Mutating a nanobody against a pyridoxamine 5'-phosphate oxidase family protein

The target was a pyridoxamine 5'-phosphate oxidase family protein from a Gammaproteobacteria bacterium.

Target sequence: MTSIVEALDQYGNRPYLLTVGEDGPHTSHTRVALAGGGLTCPLSKSAAGNVRARPAVSFLWPAIEPGGYAIIMNGTVRHVDDGGDEPVASIDLSKAVFHRPGAPQPGHGGSCTSDCLPIQLYEVV

Starting nanobody, numbered sequentially along the chain: DVQLVESGGGSVQAGGSLRLSCAASGKTSSLFIAGWFRQAPGKEREGVAAGIVSNGNTYYADSVKGRFTVSLDNAENTVYLQMNSLKPEDTALYYCAAADNLDTFKISPDTMDYWGQGTQVTVSS

Modelled complex:
Amino acid sequence: MTSIVEALDQYGNRPYLLTVGEDGPHTSHTRVALAGGGLTCPLSKSAAGNVRARPAVSFLWPAIEPGGYAIIMNGTVRHVDDGGDEPVASIDLSKAVFHRPGAPQPGHGGSCTSDCLPIQLYEVV
Amino acid sequence: DVQLVESGGGSVQAGGSLRLSCAASGKTSSLFIAGWFRQAPGKEREGVAAGIVSNGNTYYADSVKGRFTVSLDNAENTVYLQMNSLKPEDTALYYCAAADNLDTFKISPDTMDYWGQGTQVTVSS
Repeated sequence: MTSIVEALDQYGNRPYLLTVGEDGPHTSHTRVALAGGGLTCPLSKSAAGNVRARPAVSFLWPAIEPGGYAIIMNGTVRHVDDGGDEPVASIDLSKAVFHRPGAPQPGHGGSCTSDCLPIQLYEVV
Repeated sequence: DVQLVESGGGSVQAGGSLRLSCAASGKTSSLFIAGWFRQAPGKEREGVAAGIVSNGNTYYADSVKGRFTVSLDNAENTVYLQMNSLKPEDTALYYCAAADNLDTFKISPDTMDYWGQGTQVTVSS
């Protein structure tokens, strides 16, 4: 099972951030860093407003190559630090997976299923 | 500061069940994680199971998966460990522990900020 550190080393630190606004979702390109057992990322004005009201967030790393896996991570903003030039969110992660459309199954008319591989968030030692 | 007090330990025959409780008091609103550790005589303290306060996600040592269930009751500031299918090798002093934050993706004794005094679990054949 791939660890979160290995996954980010492979895919880099520039995912899309999805937040929820009053009138629907907001998507933006961002940068993340591993910190405090989670992620940190700077927030645009829209994202900052959204997460203060609705702290649930998602991150998407697109597949590196066609047909490859994307990475999806879900989390909750624990804290927004306003002390610098722009707001910075600290995010506690709840889910991390590699994701791609599954192969069509025989007898289902070509319907796709998801191919999801878990990413290890925490190890109990 | 946070204070943790365990209860529910005792003696049981192999195959039996016990439920441990941990009452948390003090500045509990800052807690990120709470869980259970154990130490058998002559062995190092090791992680058993833990839960993330914000989302309720749980994590287990391989040796207890499928047999033990950790749960958090945030309204009662209480952490439970349901132990089923107990084995003699589960005999140990069980500690409740918690932390305000994790600096790593490992849940280990070194990452916990607060500890209870421990409750003894003895499993006889």

All structures and binding changes here are computational predictions, not experimental observations.

In round 1, incorporating A34V and D113E was predicted to leave affinity about the same. Neither the binder's Ala34 in CDR1 nor its Asp113 in CDR3 had a lasting contact with the target, and their slightly larger replacements had none either. The binder's Ala61 picked up a contact with the target's Val124, to no evident benefit. The starting design remained the parent.

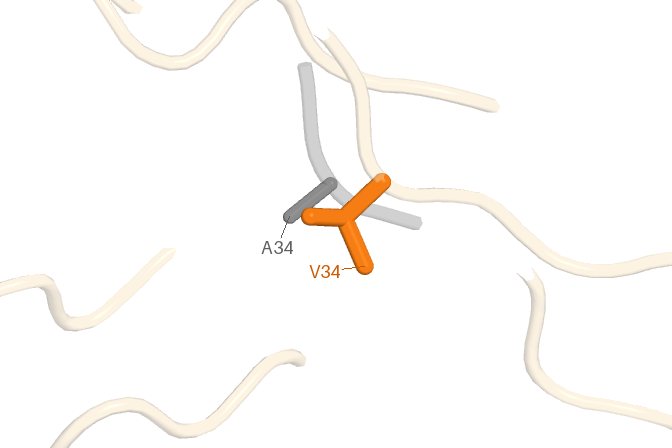
A34V, with no target residue near enough to draw; close-ups show the old side chain in gray, the new one in orange and target residues in blue. Each close-up shows one of several predicted models, with close polar atoms joined by dashes; the text follows the consensus of the predictions, so the two can differ.

With Y59F, N101D and F105G in round 2, predicted binding weakened, and the model could not place the nanobody reliably. In the parent, Phe105 of CDR3 lay against the target's Ile4, Leu34, Gly37, Gly38, Leu121 and Tyr122, and glycine removed that side chain entirely. Tyr59 in CDR2, which rested on the target's Tyr122, lost its hydroxyl, while Asn101, which grazed the target's Arg78, became acidic. Emptying position 105 was a plausible cause, but the three effects could not be separated. The parent stayed.

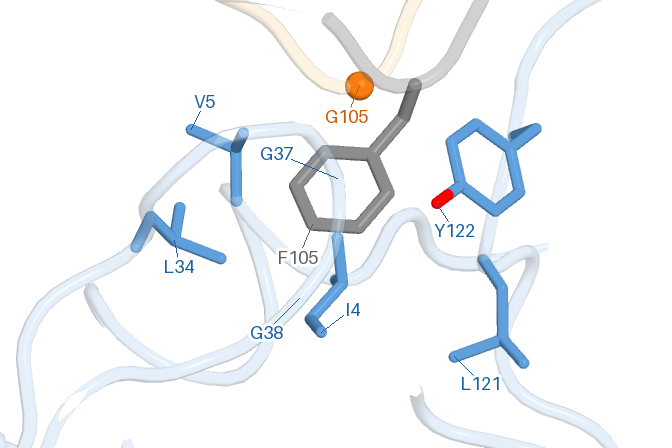
F105G, with target residues including Ile4, Leu34, Leu121 and Tyr122.

What the F32L, I52L and F105Y variant did to predicted binding in round 3 was reduce it, again leaving the pose uncertain. All three original side chains touched the target's Tyr122, and Phe32 also reached its Arg78 and Asp92. These substitutions were conservative, but they removed a ring, shifted a branch and added a hydroxyl around one target residue, which may have spoiled the fit. None was kept.

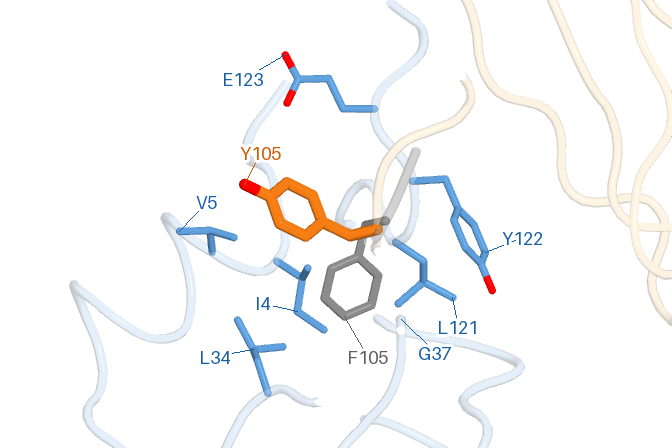
F105Y, with target residues including Ile4, Leu34, Tyr122 and Glu123.

Round 4 made three changes to the binder: Y59D, L102I and D103E. The predicted outcome was a large decline, with no dependable pose. Aspartate put a short, charged group where the Tyr59 ring had met the target's Tyr122. Leu102 had also touched Tyr122 and shared a backbone hydrogen bond with the target's Gly37, so its β-branched replacement may have disturbed the loop. Asp103 had only brushed the target's Gly36 and Gly37. The variant was dropped.

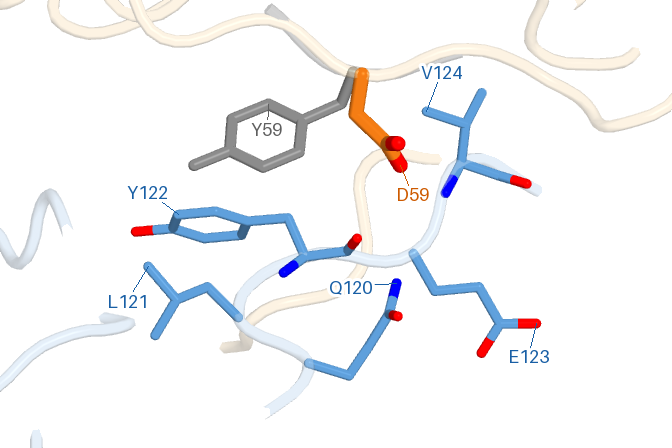
Y59D laid onto the parent's pose, with target residues Gln120 through Val124.

Incorporating N101S, K106I and P109K into CDR3 in round 5 did not appreciably alter predicted affinity. Lys106 had leaned on the target's Val125, and isoleucine reached both Val125 and Glu123. Meanwhile, positions 101 and 109 gave up faint contacts with the target's Arg78 and Val125, respectively. These changes were either minor or canceled out, and the parent was unchanged.

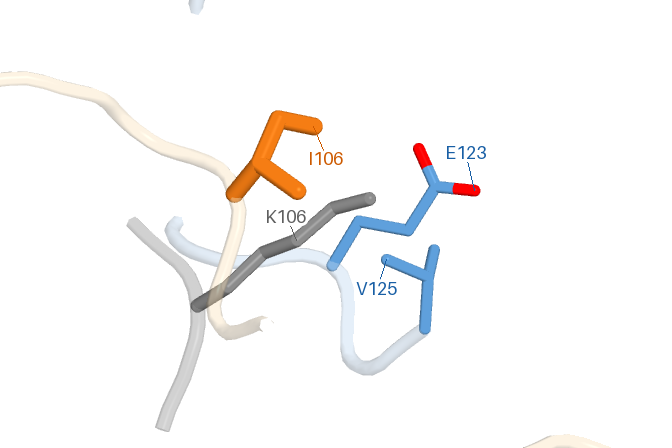
K106I beside the target's Glu123 and Val125.

With A50I and D103E in round 6, predicted binding held steady. In CDR2, Ile50 just reached the target's Tyr122 and Val124, which alanine had not, and Glu103 skimmed Gly36 and Gly37 as aspartate had. However, the binder's Phe32 lost its contact with Tyr122 and its Ile107 lost Val124, so the added bulk seemed mainly to redistribute contacts. The starting design was retained.

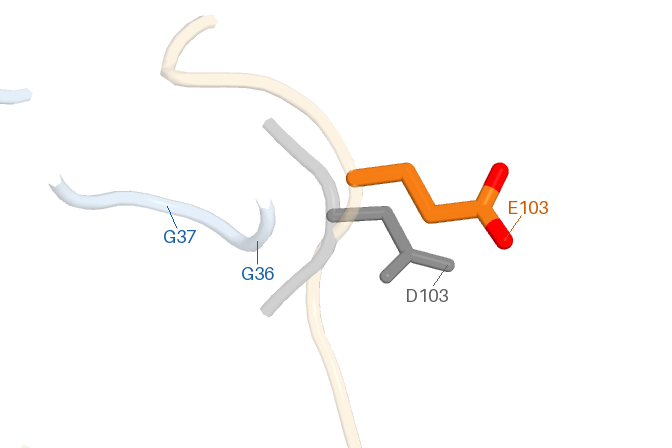
D103E beside the target's Gly36 and Gly37.

What F32P, Y59R and D103E did to modelled binding in round 7 was reduce it sharply, and no convincing complex emerged. Since D103E had just been tolerated, suspicion fell on the other two. Proline removed the Phe32 ring and constrained the CDR1 backbone, while arginine replaced the Tyr59 ring with a flexible, charged chain. Both rings had contacted the target's Tyr122. The variant was discarded.

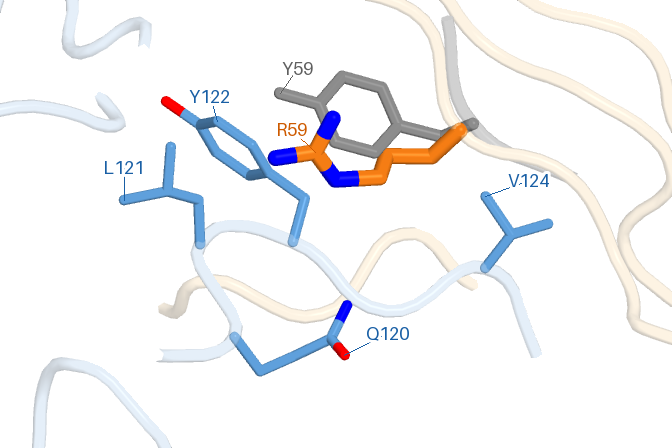
Y59R with the target's Gln120, Leu121, Tyr122 and Val124.

In round 8 the binder received A50I, D103E and F105R. The predicted outcome was an improvement, and this became the parent. It differed from the round 6 variant only by F105R, which tied the gain to arginine in this background. Arg105 gave up most of phenylalanine's hydrophobic contacts, but kept the backbone hydrogen bond to the target's Glu123, added a salt bridge to that residue, and lay against Val5 and Tyr122. A long side chain with a positive tip apparently suited this partly nonpolar, partly acidic spot. Ile50 took over the target's Val124 from Ile107, and Glu103 remained peripheral.

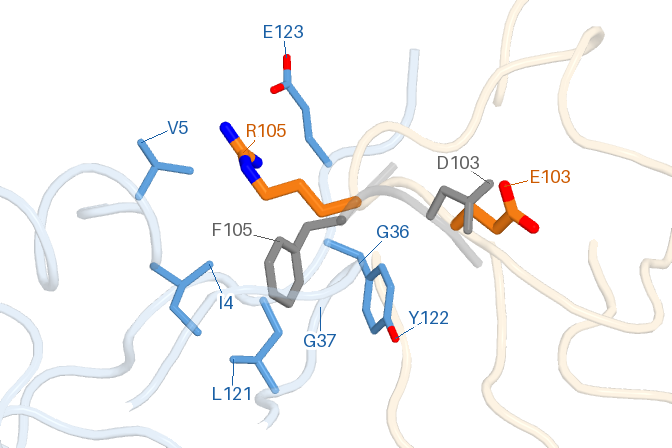
F105R and D103E, with target residues including Val5, Gly36, Tyr122 and Glu123.

Incorporating A34V, N55T and D113E in round 9 had no clear effect on predicted affinity. Positions 34 and 113 again stayed clear of the target. In CDR2, Asn55 had only grazed the target's Leu93 and Ser94, whereas threonine settled against Ser94. That closer contact brought no net gain, and the round 8 design remained the parent.

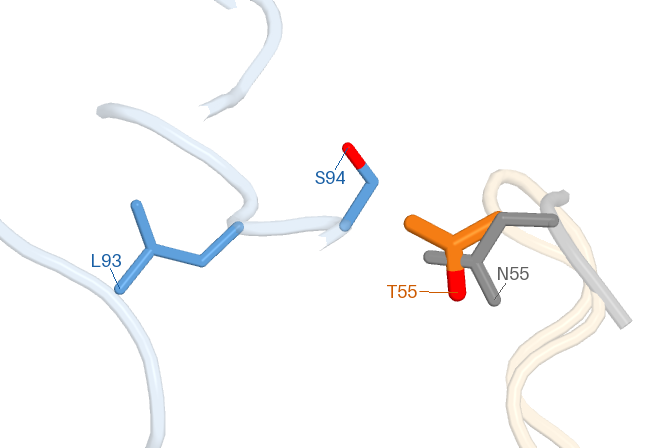
N55T beside the target's Leu93 and Ser94.

With S29D, L102P and K106V in round 10, predicted binding improved, and all three were carried forward. Lys106 had been making only slight contact with the target's Glu123, while valine formed a hydrophobic contact with Val125. Position 29 did not engage the target before or after, and Pro102 lost leucine's contact with the target's Tyr122, as did Arg105. Proline might have stiffened CDR3 usefully, and valine suits an extended backbone, but the contacts alone did not explain the gain.

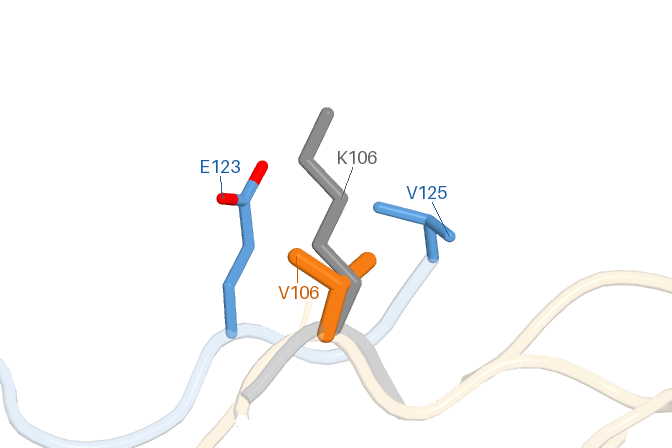
K106V beside the target's Glu123 and Val125.

What the I50F, N101E and T104E variant did to predicted binding in round 11 was cut it severely, leaving no trustworthy pose. Ile50 had fitted against the target's Val124, where a rigid ring may have been too bulky. Asn101 had lightly touched the target's Arg78, and Thr104 its Gly36, Gly37 and Tyr122. Glutamates there added negative charge beside the binder's own Glu103, another possible problem. The parent stayed.

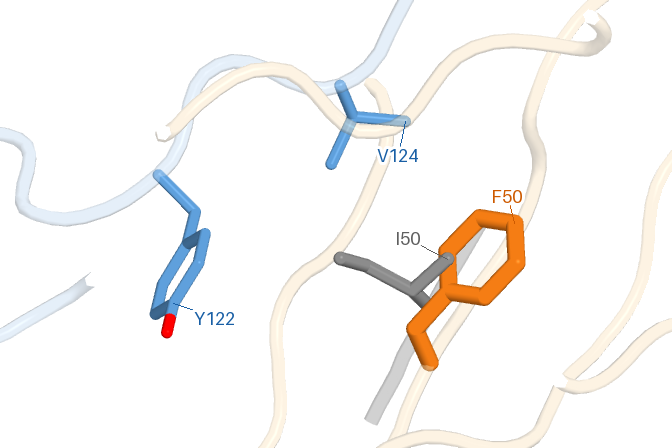
I50F with the target's Tyr122 and Val124.

Round 12 introduced I50A, D100K and P102L. The outcome for predicted binding was a steep decline, so the variant was rejected. Alanine lost the Ile50 contact with the target's Val124, although the binder's Ile107 regained it and Leu102 recovered Tyr122. Position 100 had no stable contact with either charge. The contacts did not account for so large a drop; the two reversions or the charge reversal may have altered how CDR3 was supported.

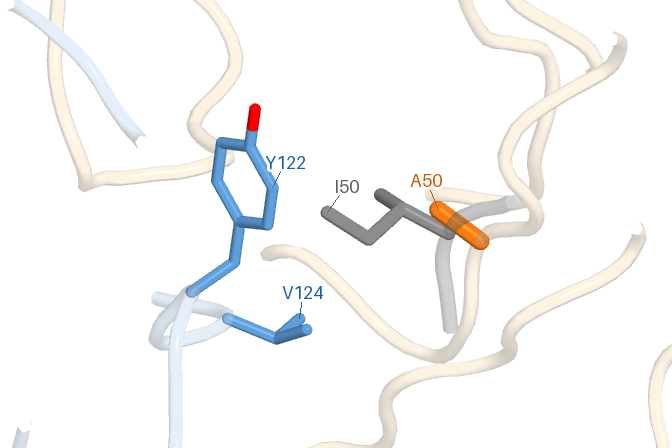
I50A with the target's Tyr122 and Val124.

Incorporating I52D, Y59K and I107V in round 13 was predicted to reduce affinity greatly, and the binding mode became uncertain. All three original residues touched the target's Tyr122, and Ile107 also hydrogen-bonded through its backbone to Glu123 and Val125. Placing charges at 52 and 59 while shortening 107 probably dismantled the nonpolar surroundings of that tyrosine. Nothing was carried forward.

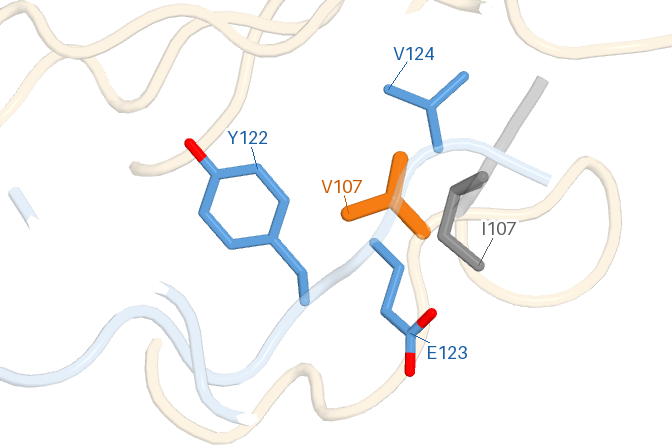
I107V with the target's Tyr122, Glu123 and Val124.

With Y59L, E103G and I107V in round 14, predicted binding weakened drastically, and the pose was again unresolved. Positions 59 and 107 were both nonpolar this time, but smaller than the residues that had met the target's Tyr122, hinting that shape mattered too. Glu103 had only skimmed the target's Gly36, though glycine could have loosened the loop. The parent was kept.

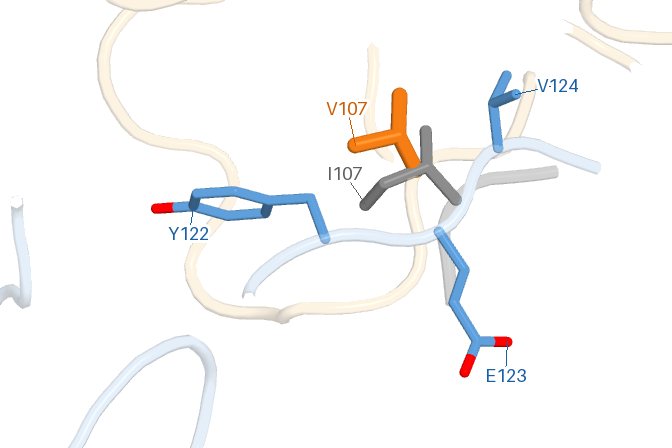
I107V, from the Y59L and E103G combination, beside the target's Tyr122, Glu123 and Val124.

What I52L and R105L did to predicted binding in round 15 was lower it substantially. Leu52 still touched the target's Tyr122. Leu105 kept the backbone bond to Glu123 and traded Val5 and Gly36 for Ile4, Leu34, Gly37 and Tyr122, but lost the salt bridge. Elsewhere, the binder's Ile50 gained Tyr122 and Tyr59 gained Leu121, while Phe32 lost Tyr122. The added hydrophobic contact apparently could not replace the charge pair, though I52L may have shared the blame. Neither mutation was kept.

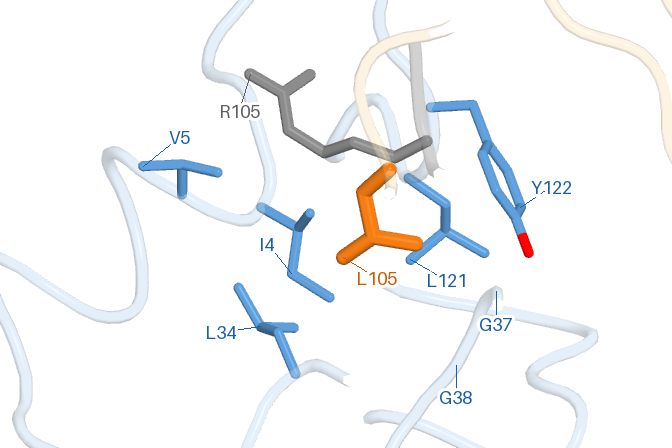
R105L, with target residues including Ile4, Leu34, Gly37 and Tyr122.

In round 16, F32Y and N55T were made together. The predicted outcome was an improvement, and both were kept. Phe32 had rested on the target's Tyr122, whereas Tyr32 lay against Asp92 and hydrogen-bonded to it, a good use for a hydroxyl near a carboxylate. Thr55 replaced asparagine's faint contacts with firmer ones to Asp92 and Ser94, and the binder's Ser54 also gained a hydrogen bond to Asp92. The neutral round 9 result with N55T suggested that Tyr32 mattered, but it was never tested alone.

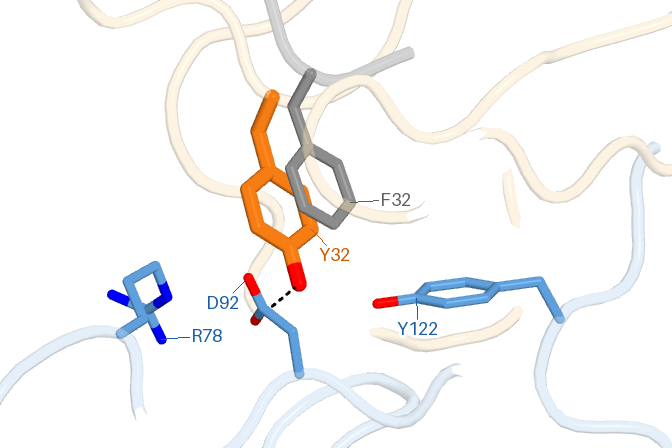
F32Y with the target's Arg78, Asp92 and Tyr122.

The round 16 design was the best overall, carrying S29D, F32Y, A50I, N55T, L102P, D103E, F105R and K106V. It had a confidently modelled interface and was predicted to bind far better than the start.

Final sequence: DVQLVESGGGSVQAGGSLRLSCAASGKTDSLYIAGWFRQAPGKEREGVAIGIVSTGNTYYADSVKGRFTVSLDNAENTVYLQMNSLKPEDTALYYCAAADNPETRVISPDTMDYWGQGTQVTVSS

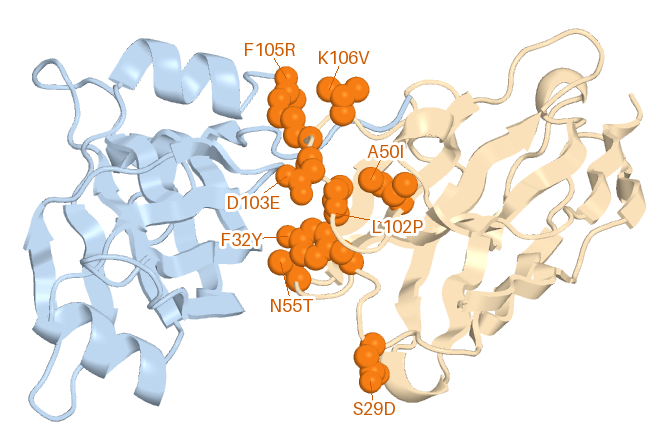
The whole final complex, with the target in pale blue, the binder in pale orange and side chains that differ from the start as orange spheres.

For this target, the predictions favored a binder that grips the C-terminal stretch from Tyr122 to Val125. Backbone hydrogen bonds ran from the binder's Arg105 and Ile107 to Glu123, and from Ile107 and framework Gly47 to Val125. Around them, Ile52, Tyr59 and Ile107 surrounded the target's Tyr122, Ile50 met Val124, and Val106 met Val125. Arginine was favored at 105, plausibly for its positive charge near Glu123, although the salt bridge was not evident in the final model. At the target's Asp92 and Ser94, the predictions favored neutral polar side chains: Tyr32 and Ser54 as hydrogen-bond partners for Asp92, Thr55 against both residues, and Asn57 bonding to the Ser94 backbone.

The predictions argued against charged or smaller residues at binder positions 52, 59 and 107, a ring at 50, and swapping Arg105 for a purely hydrophobic side chain. Every variant that replaced Tyr59 fared worse, though all these warnings came from combined mutations. Conservative changes at 34 and 113, away from the contacts, offered no predicted gain.